# Changing a minibinder against an IrrE N-terminal-like domain protein

The target was an IrrE N-terminal-like domain-containing protein from Peptococcus.

Target sequence: MYDAAAQQAISLARKLKNKYGDAESICIAKDIHILFTALSRGVTGLHVHTHRMHTIAIQKSLDPYLTRFILGHELGHYFMDKARNKLYIDPYISKNNYIERRADIFSAALILPEKIPEGFADYTSAQLARYYGVPTWTVDLIYKSYFF

Starting binder sequence: SEEERKRKIEKYRKQLELIKKDFEKGELSPEITTIFLISIAKKAIEILKDEKKKKELQKIVEELFEMKDNGVNEGDKETIIEKFREVMEILKR

Predicted starting complex, target first:
């Protein structure tokens, strides 16, 4: 039940958020360039890395909540995975790939507050997920002790 | 400092040369290559003091964004290589 890699992703995201701020602030601190541009059909984001240069490209004109989640996902790959030039197609599709699930957990942990605010005490995990713009399963996992 | 700025410009020129070689070898797709080119050019614009050079680079960046809006593919190889040369020449001067 307890996933050590998931817990490591949550802890790292919270540490970085406390030190640097949101995903955009982390990118500034780490000299990661963020670029909004047209990408191939079906591609929402990617992290490109070569010759000590990092760029996170995000499909232009996406919903701001989706954009925020994609940025955190690619940033998760930067911190936790080998540099990869991989296409990120749809963050809301359930994934069996352990590496991609960990990047989603990292992104959600950056976005979600460490403790559920008092005003959300009666919210279901689905309602919280909608409010914050993250997948419901990440809310269930990150706030496991609260919901379960 | 002026020395730190010159060092960054030279770093960008070296990165451009390496990426151009990778692209010429077929190791990078036209789409990814264009992303790197835009990224480096925008970083250079942020530190350049010469307003004429900045305007020249900004124009190239706008052209590259337009290319991406139309879809970048293998048919654009020669155009991409020429854009590398243009950017590298501006930074050399």
């Amino acid at each position: 039940m307890y996933d050590a890699a998931a817990q490591q992703a949550i802890s790292l995201a919270r540490k970085l958020k406390n030190k640097y701020g949101d995903a955009e602030s982390i990118c500034i601190a780490k000299d990661i360039h963020i670029l909004f541009t047209a990408l191939s059909r079906g591609v929402t984001g990617l992290h490109v890395h070569t010759h000590r240069m990092h760029t996170i490209a995000i499909q232009k004109s996406l919903d701001p909540y989706l954009t925020r989640f994609i940025l955190g996902h690619e940033l998760g790959h930067y911190f936790m995975d080998k540099a990869r030039n991989k296409l990120y197609i749809d963050p809301y599709i359930s994934k069996n790939n352990y590496i991609e699930r960990r990047a989603d957990i990292f992104s959600a942990a950056l976005i979600l507050p460490e403790k559920i605010p008092e005003g959300f005490a009666d919210y279901t995990s689905a309602q919280l997920a909608r409010y914050y713009g993250v997948p419901t399963w990440t809310v269930d996992l990150i706030y496991k002790s609260y919901f379960f | 400092s002026e020395e730190e700025r010159k060092r960054k410009i030279e770093k960008y020129r070296k990165q451009l040369e390496l990426i151009k070689k990778d692209f010429e070898k077929g190791e990078l797709s036209p789409e990814i290559t264009t992303i790197f080119l835009i990224s480096i050019a925008k970083k250079a614009i942020e530190i350049l003091k010469d307003e004429k050079k900045k305007k020249e680079l900004q124009k190239i960046v706008e052209e590259l964004f337009e290319m991406k809006d139309n879809g970048v593919n293998e048919g654009d190889k020669e155009t991409i290589i020429e854009k590398f040369r243009e950017v590298m020449e501006i930074l050399k001067r």

All structures and binding effects described here were computed, and only experiments could confirm them.

## Round 1: arginine in place of Asp22, leucine in place of Ile38, methionine in place of Lys42

This variant was predicted to bind far more weakly than its parent, the starting design. Binder Asp22 had hydrogen-bonded to target His51, while Ile38 and Lys42 had rested against target Leu35 and His33. The variant could not be placed reliably on the target, so no single change could be blamed. The parent was kept.

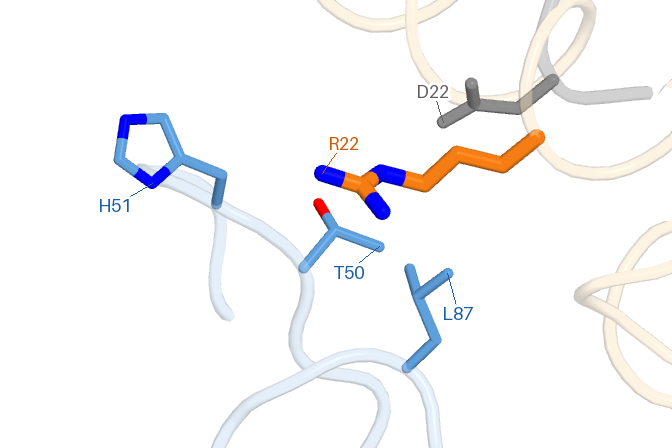
Arginine in place of Asp22 near target Thr50, His51 and Leu87, with the old side chain gray, the new one orange and target residues blue. Only one of the repeated predictions is pictured each time, with dashes for its possible hydrogen bonds; some don't hold up in repeat predictions, and the text doesn't count them.

## Round 2: aspartate in place of Phe36

Predicted affinity fell steeply, and the change was dropped. Phe36, on the binder's second helix, had lain across target Val48, His49, Thr50 and Met53. No dependable complex emerged with aspartate, probably because a small, charged group cannot cover that surface and is costly to strip of water.

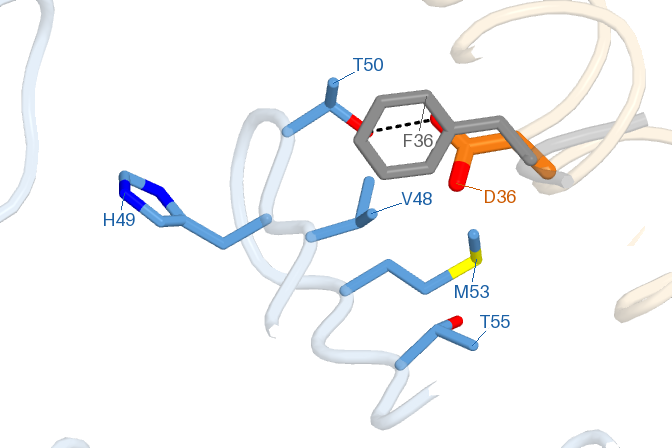
Aspartate in place of Phe36, with target Val48, His49, Thr50 and Met53.

## Round 3: leucine in place of Phe36, lysine in place of Ile38, aspartate in place of Ile40

The trio greatly underperformed in silico and was discarded. Its position on the target was uncertain, but it had shrunk the binder's ring at 36 and put charges where Ile38 and Ile40 had met target Leu35 and Met53. Any of these could have spoiled the nonpolar packing.

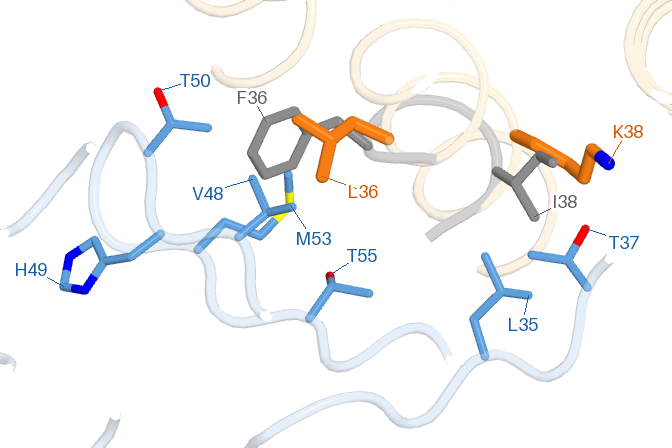
Leucine in place of Phe36 and lysine in place of Ile38, with target Leu35, Val48 and Met53.

## Round 4: glutamate in place of Leu18

The modelled interaction got weaker, so the parent stayed. Leu18, on the binder's first helix, had leaned on target His51. Glutamate kept that contact and added a hydrogen bond, but binder Ile32 lost touch with target Val48. The new bond apparently did not repay the lost packing and the cost of partly burying a charge.

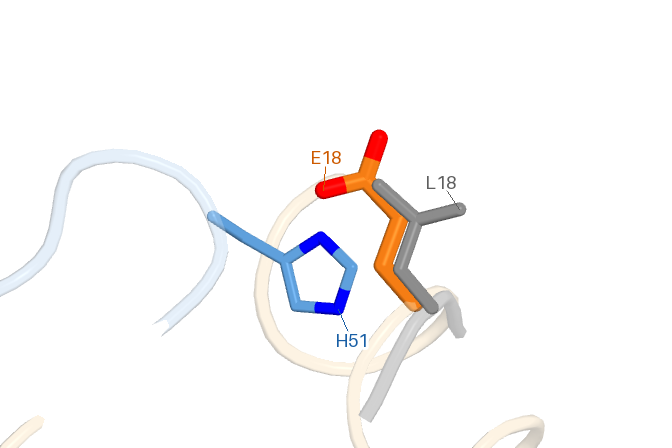
Glutamate in place of Leu18 beside target His51.

## Round 5: aspartate in place of Glu31, tyrosine in place of Lys68

This pair came out far behind in the prediction and was set aside. Binder Glu31 had hydrogen-bonded to the side chain and backbone of target Ser40. Lys68, on the binder's third helix, had touched target Thr37 and bonded to the backbone of Ala38. Without a trustworthy model of the complex, the effects of the shorter acid and the bulky ring could not be separated.

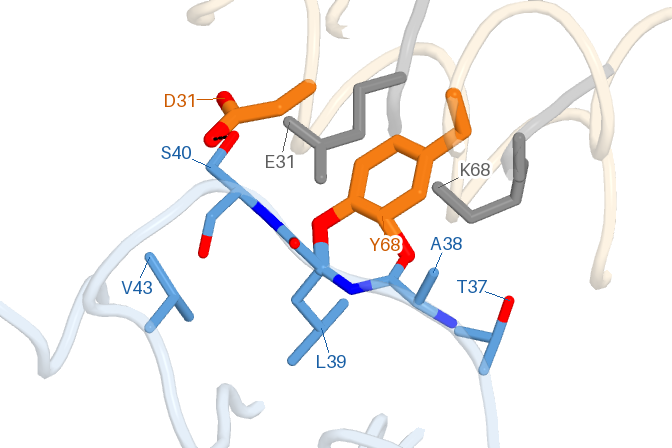
Tyrosine in place of Lys68 and aspartate in place of Glu31, with target Thr37, Ala38 and Ser40.

## Round 6: glycine in place of Glu31, isoleucine in place of Phe65

Predicted affinity was much lower, and neither change was kept. The variant found no convincing placement. Glycine removed the binder side chain that had reached target Ser40, and it also tends to destabilize helices. Isoleucine replaced a ring that had covered target Leu35 and Thr37.

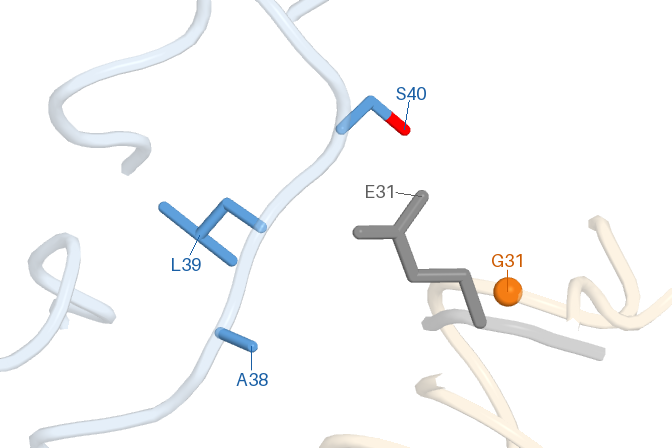
Glycine in place of Glu31, with target Ala38, Leu39 and Ser40.

## Round 7: arginine in place of Gln15, lysine in place of Glu31

The parent far outperformed this variant in silico and remained. Binder Gln15 had hydrogen-bonded to the backbone of target His51, and Glu31 to target Ser40. Long, positive side chains may have suited one or both sites poorly, but the modelled complex was too uncertain to say.

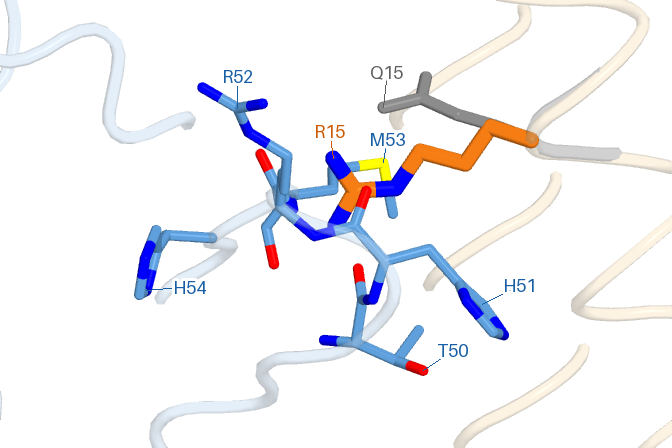
Arginine in place of Gln15, laid onto the parent's pose near target Thr50, His51 and Arg52.

## Round 8: leucine in place of Ile35, histidine in place of Phe36, glycine in place of Ile38

The modelled interaction got much weaker, and the set was rejected. Binder Ile35 had nestled against target Leu46 and Ala57, next to the nonpolar contacts of Phe36 and Ile38. No reliable arrangement was found, plausibly because this face of the helix had become more polar and lost bulk.

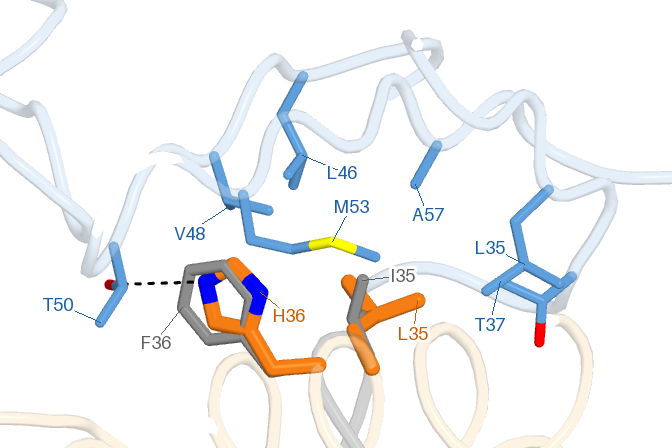
Histidine in place of Phe36 and leucine in place of Ile35, with target Leu46, Val48, Met53 and Ala57.

## Round 9: isoleucine in place of Gln15, glutamine in place of Ile32

The pair came out behind in the prediction and was not retained. Binder Ile15 gave up the hydrogen bond to the backbone of target His51 and settled against target Met53, as did binder Lys43. Binder Gln32 still met target Val48, but with a polar side chain. Either the lost bond or that mismatch could have been responsible.

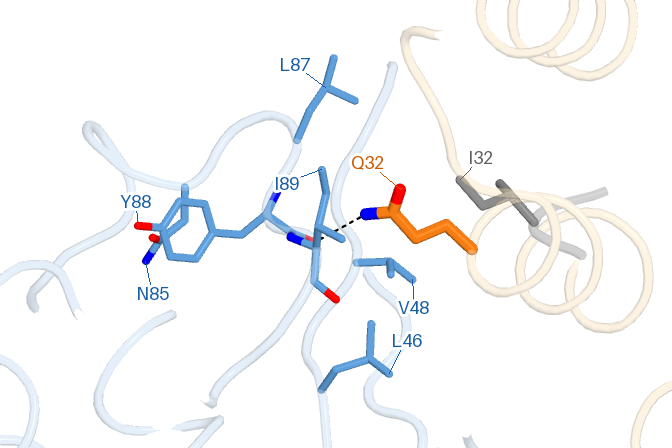
Glutamine in place of Ile32, with target Leu46, Val48 and Leu87.

## Round 10: methionine in place of Ile38

This variant was predicted to bind more tightly and became the parent. Like isoleucine, methionine lay against target Leu35. Binder Lys42 now touched that leucine too, while binder Phe65 no longer did. A flexible, unbranched side chain may have fitted better there, and methionine also favors helices, though the contacts alone did not explain the gain.

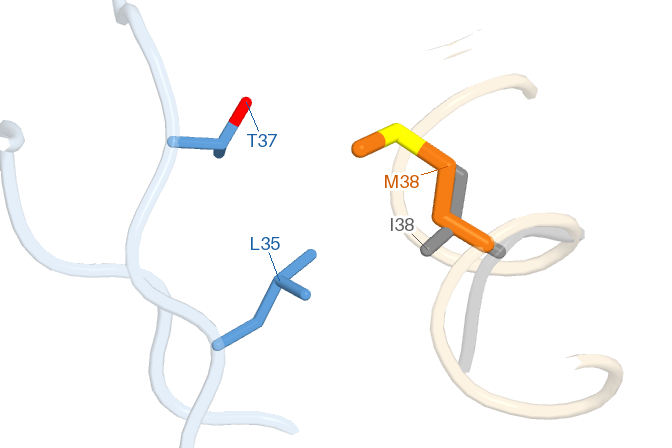
Methionine in place of Ile38, with target Leu35 and Thr37.

## Round 11: alanine in place of Val72

Predicted affinity was lower, so valine stayed. Neither side chain at this binder loop position made lasting contact with the target, leaving the loss unexplained by the interface.

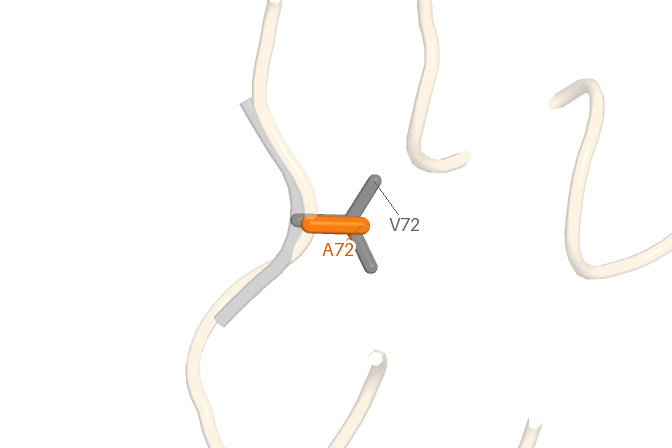
Alanine in place of Val72, with no target residue close enough to draw.

## Round 12: methionine in place of Leu18, valine in place of Ile19, alanine in place of Ile35

These changes left the design far behind in the prediction and were abandoned. The original binder residues had touched target His51, Thr50 and Ala57, respectively. Trimming both isoleucines could have left gaps, but no credible complex was available to check.

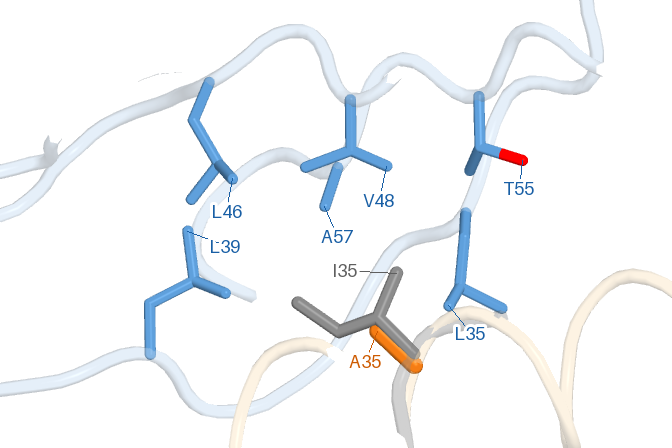
Alanine in place of Ile35, laid onto the parent's pose near target Leu35, Leu46 and Ala57.

## Round 13: glutamine in place of Glu27, arginine in place of Glu31, isoleucine in place of Phe36

The variant underperformed badly in silico, and the parent stood. Binder Glu27 had only grazed target Leu87. The other changes, which reversed the charge facing target Ser40 and removed the binder's Phe36 ring, seemed likelier causes, although the variant's placement was unresolved.

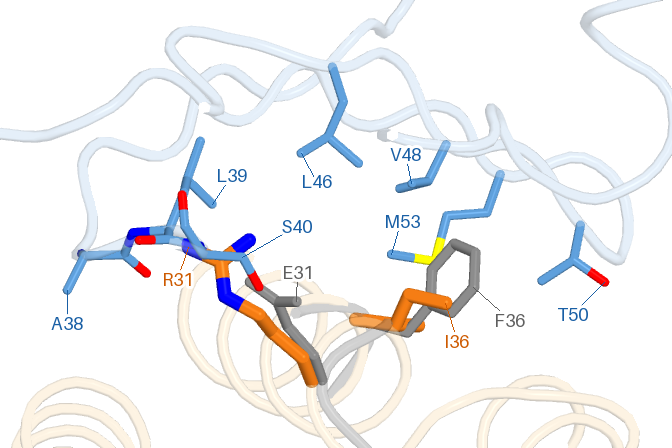
Isoleucine in place of Phe36 and arginine in place of Glu31, laid onto the parent's pose near target Ser40, Val48 and Met53.

## Round 14: valine in place of Ile19, glutamine in place of Glu31

The design was predicted to bind much more weakly and was dropped. Binder Ile19 had packed against target Thr50, whereas the shorter valine only brushed Thr50 and Met53. Binder Gln31 held no steady contact, and Gln15 lost its bond to target His51. Binder Ile35 gained a contact with target Thr55, apparently too little to offset the loosening elsewhere.

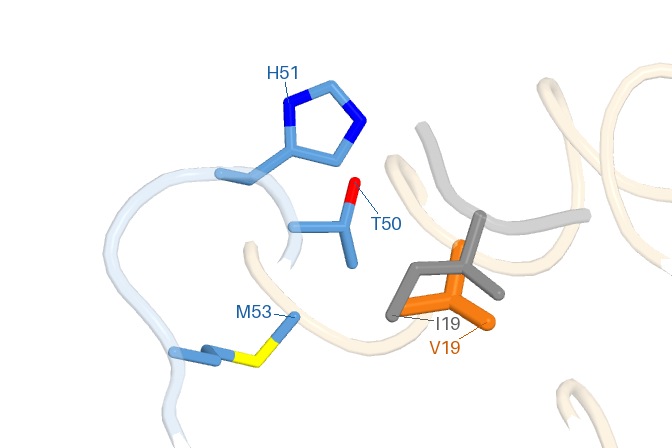
Valine in place of Ile19, with target Thr50, His51 and Met53.

## Round 15: glutamate in place of Lys42, methionine in place of Lys68

The modelled interaction got stronger, and both changes entered the parent. Binder Lys42 had rested on target His33 and Leu35; glutamate stayed against His33 and added a hydrogen bond, as suits an acid beside histidine. Binder Met68 lost lysine's bond to the backbone of target Ala38 and only skimmed that region. Meanwhile, binder Ile35 and Phe65 gained contact with target Leu35, and Met38 with target Thr37. The new bond and closer packing may both have helped, but neither change was tested alone.

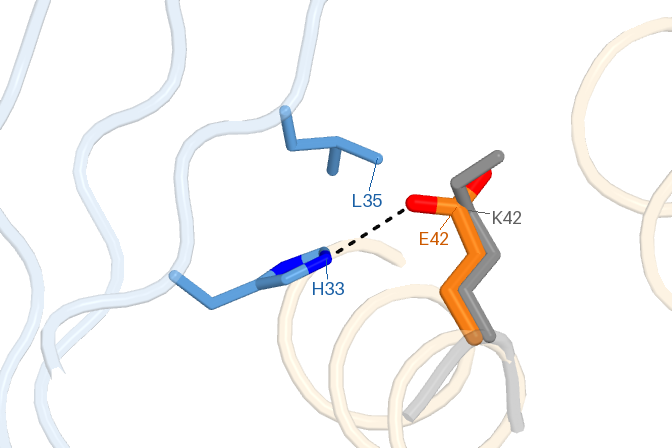
Glutamate in place of Lys42, with target His33 and Leu35.

## Round 16: glycine in place of Ser1, threonine in place of Ser39, aspartate in place of Phe65

This combination outperformed the parent in silico and replaced it. Binder position 1 had no steady target contact before or after. Binder Thr39 kept serine's hydrogen bond to target Thr55, lost the one to His33 while still touching it, and reached Met53. Binder Asp65 exchanged packing on target Leu35 and Thr37 for a hydrogen bond to Thr37 and a salt bridge with Lys60. Binder Met38 lost its Thr37 contact. Charge pairing and threonine's extra methyl group were both plausible sources of the gain.

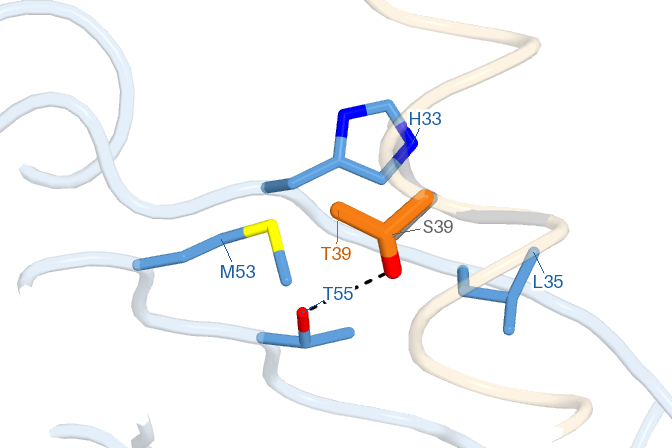
Threonine in place of Ser39, with target His33, Met53 and Thr55.

## Round 17: aspartate in place of Glu31

Predicted affinity was essentially unchanged, and glutamate was retained. The shorter acid lost the hydrogen bonds to target Ser40 and scarcely reached it, so those bonds seemed dispensable in this parent. That cast suspicion on binder Tyr68 in round 5, although the parent had been different then.

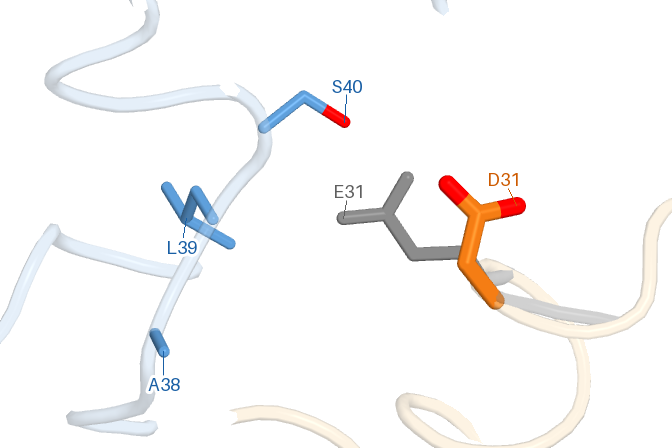
Aspartate in place of Glu31, with target Ala38, Leu39 and Ser40.

## Round 18: serine in place of Phe36, aspartate in place of Lys43, arginine in place of Asp69

The variant came out far behind in the prediction and was not adopted. Binder Ser36 offered a hydrogen bond to target Thr50 instead of the ring's broad packing. Binder Asp43 bonded to target His33 but gave up lysine's salt bridge with target Asp31. Binder Arg69 put a positive charge near target Lys60, where aspartate had formed a salt bridge. Binder Gln15 and Glu42 also lost their hydrogen bonds. New contacts from binder Leu28 and Ile35 apparently could not compensate.

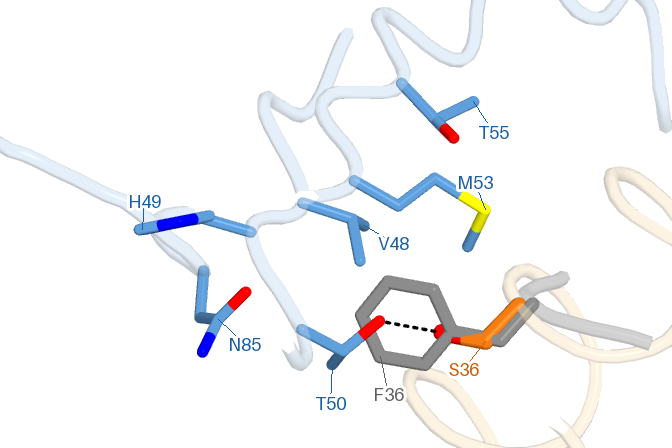
Serine in place of Phe36, with target Val48, His49, Thr50 and Met53.

## The resulting design

The best design was the one from round 16, carrying Gly1, Met38, Thr39, Glu42, Asp65 and Met68. It came out far ahead of the start in the prediction, with a confidently modelled interface.

Final binder sequence: GEEERKRKIEKYRKQLELIKKDFEKGELSPEITTIFLMTIAEKAIEILKDEKKKKELQKIVEELDEMMDNGVNEGDKETIIEKFREVMEILKR

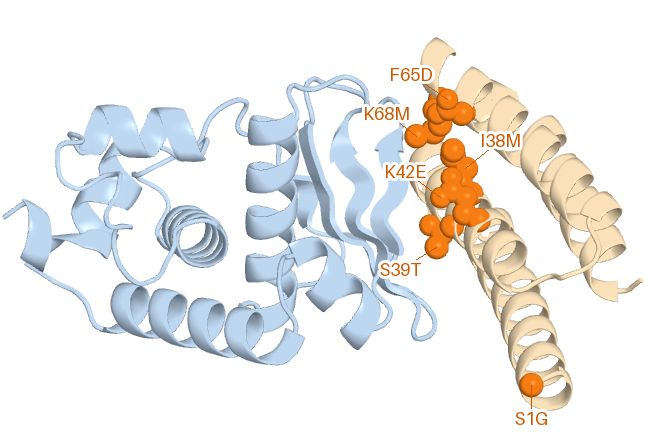
The whole final complex, with the target pale blue, the binder pale orange and side chains that differ from the start as orange spheres.

## What this target wants from a binder

The predictions favored a nonpolar helix face laid across the target's strands. Binder Phe36 covered target Val48, His49, Thr50 and Met53, and every variant lacking it fared far worse. Around it, binder Ile32 met target Val48, Ile35 met Leu46 and Ala57, Ile40 met Met53, and methionine was preferred over isoleucine at 38, against Leu35. On the first helix, binder Leu18 and Ile19 packed against target His51 and Thr50, while Gln15 and Asp22 hydrogen-bonded to His51.

Around that core, the predictions favored complementary polar groups: binder Thr39 at target Thr55, Glu42 at His33, Lys43 at Asp31, and Asp65 and Asp69 at Lys60. Support for these came from contacts and combined changes. Either acid served at binder position 31, whereas other residues there appeared only in much poorer combinations.

The predictions argued against shrinking the nonpolar side chains of the core, putting charges among them, or facing target Lys60 with a positive charge. An added hydrogen bond did not by itself guarantee a better design.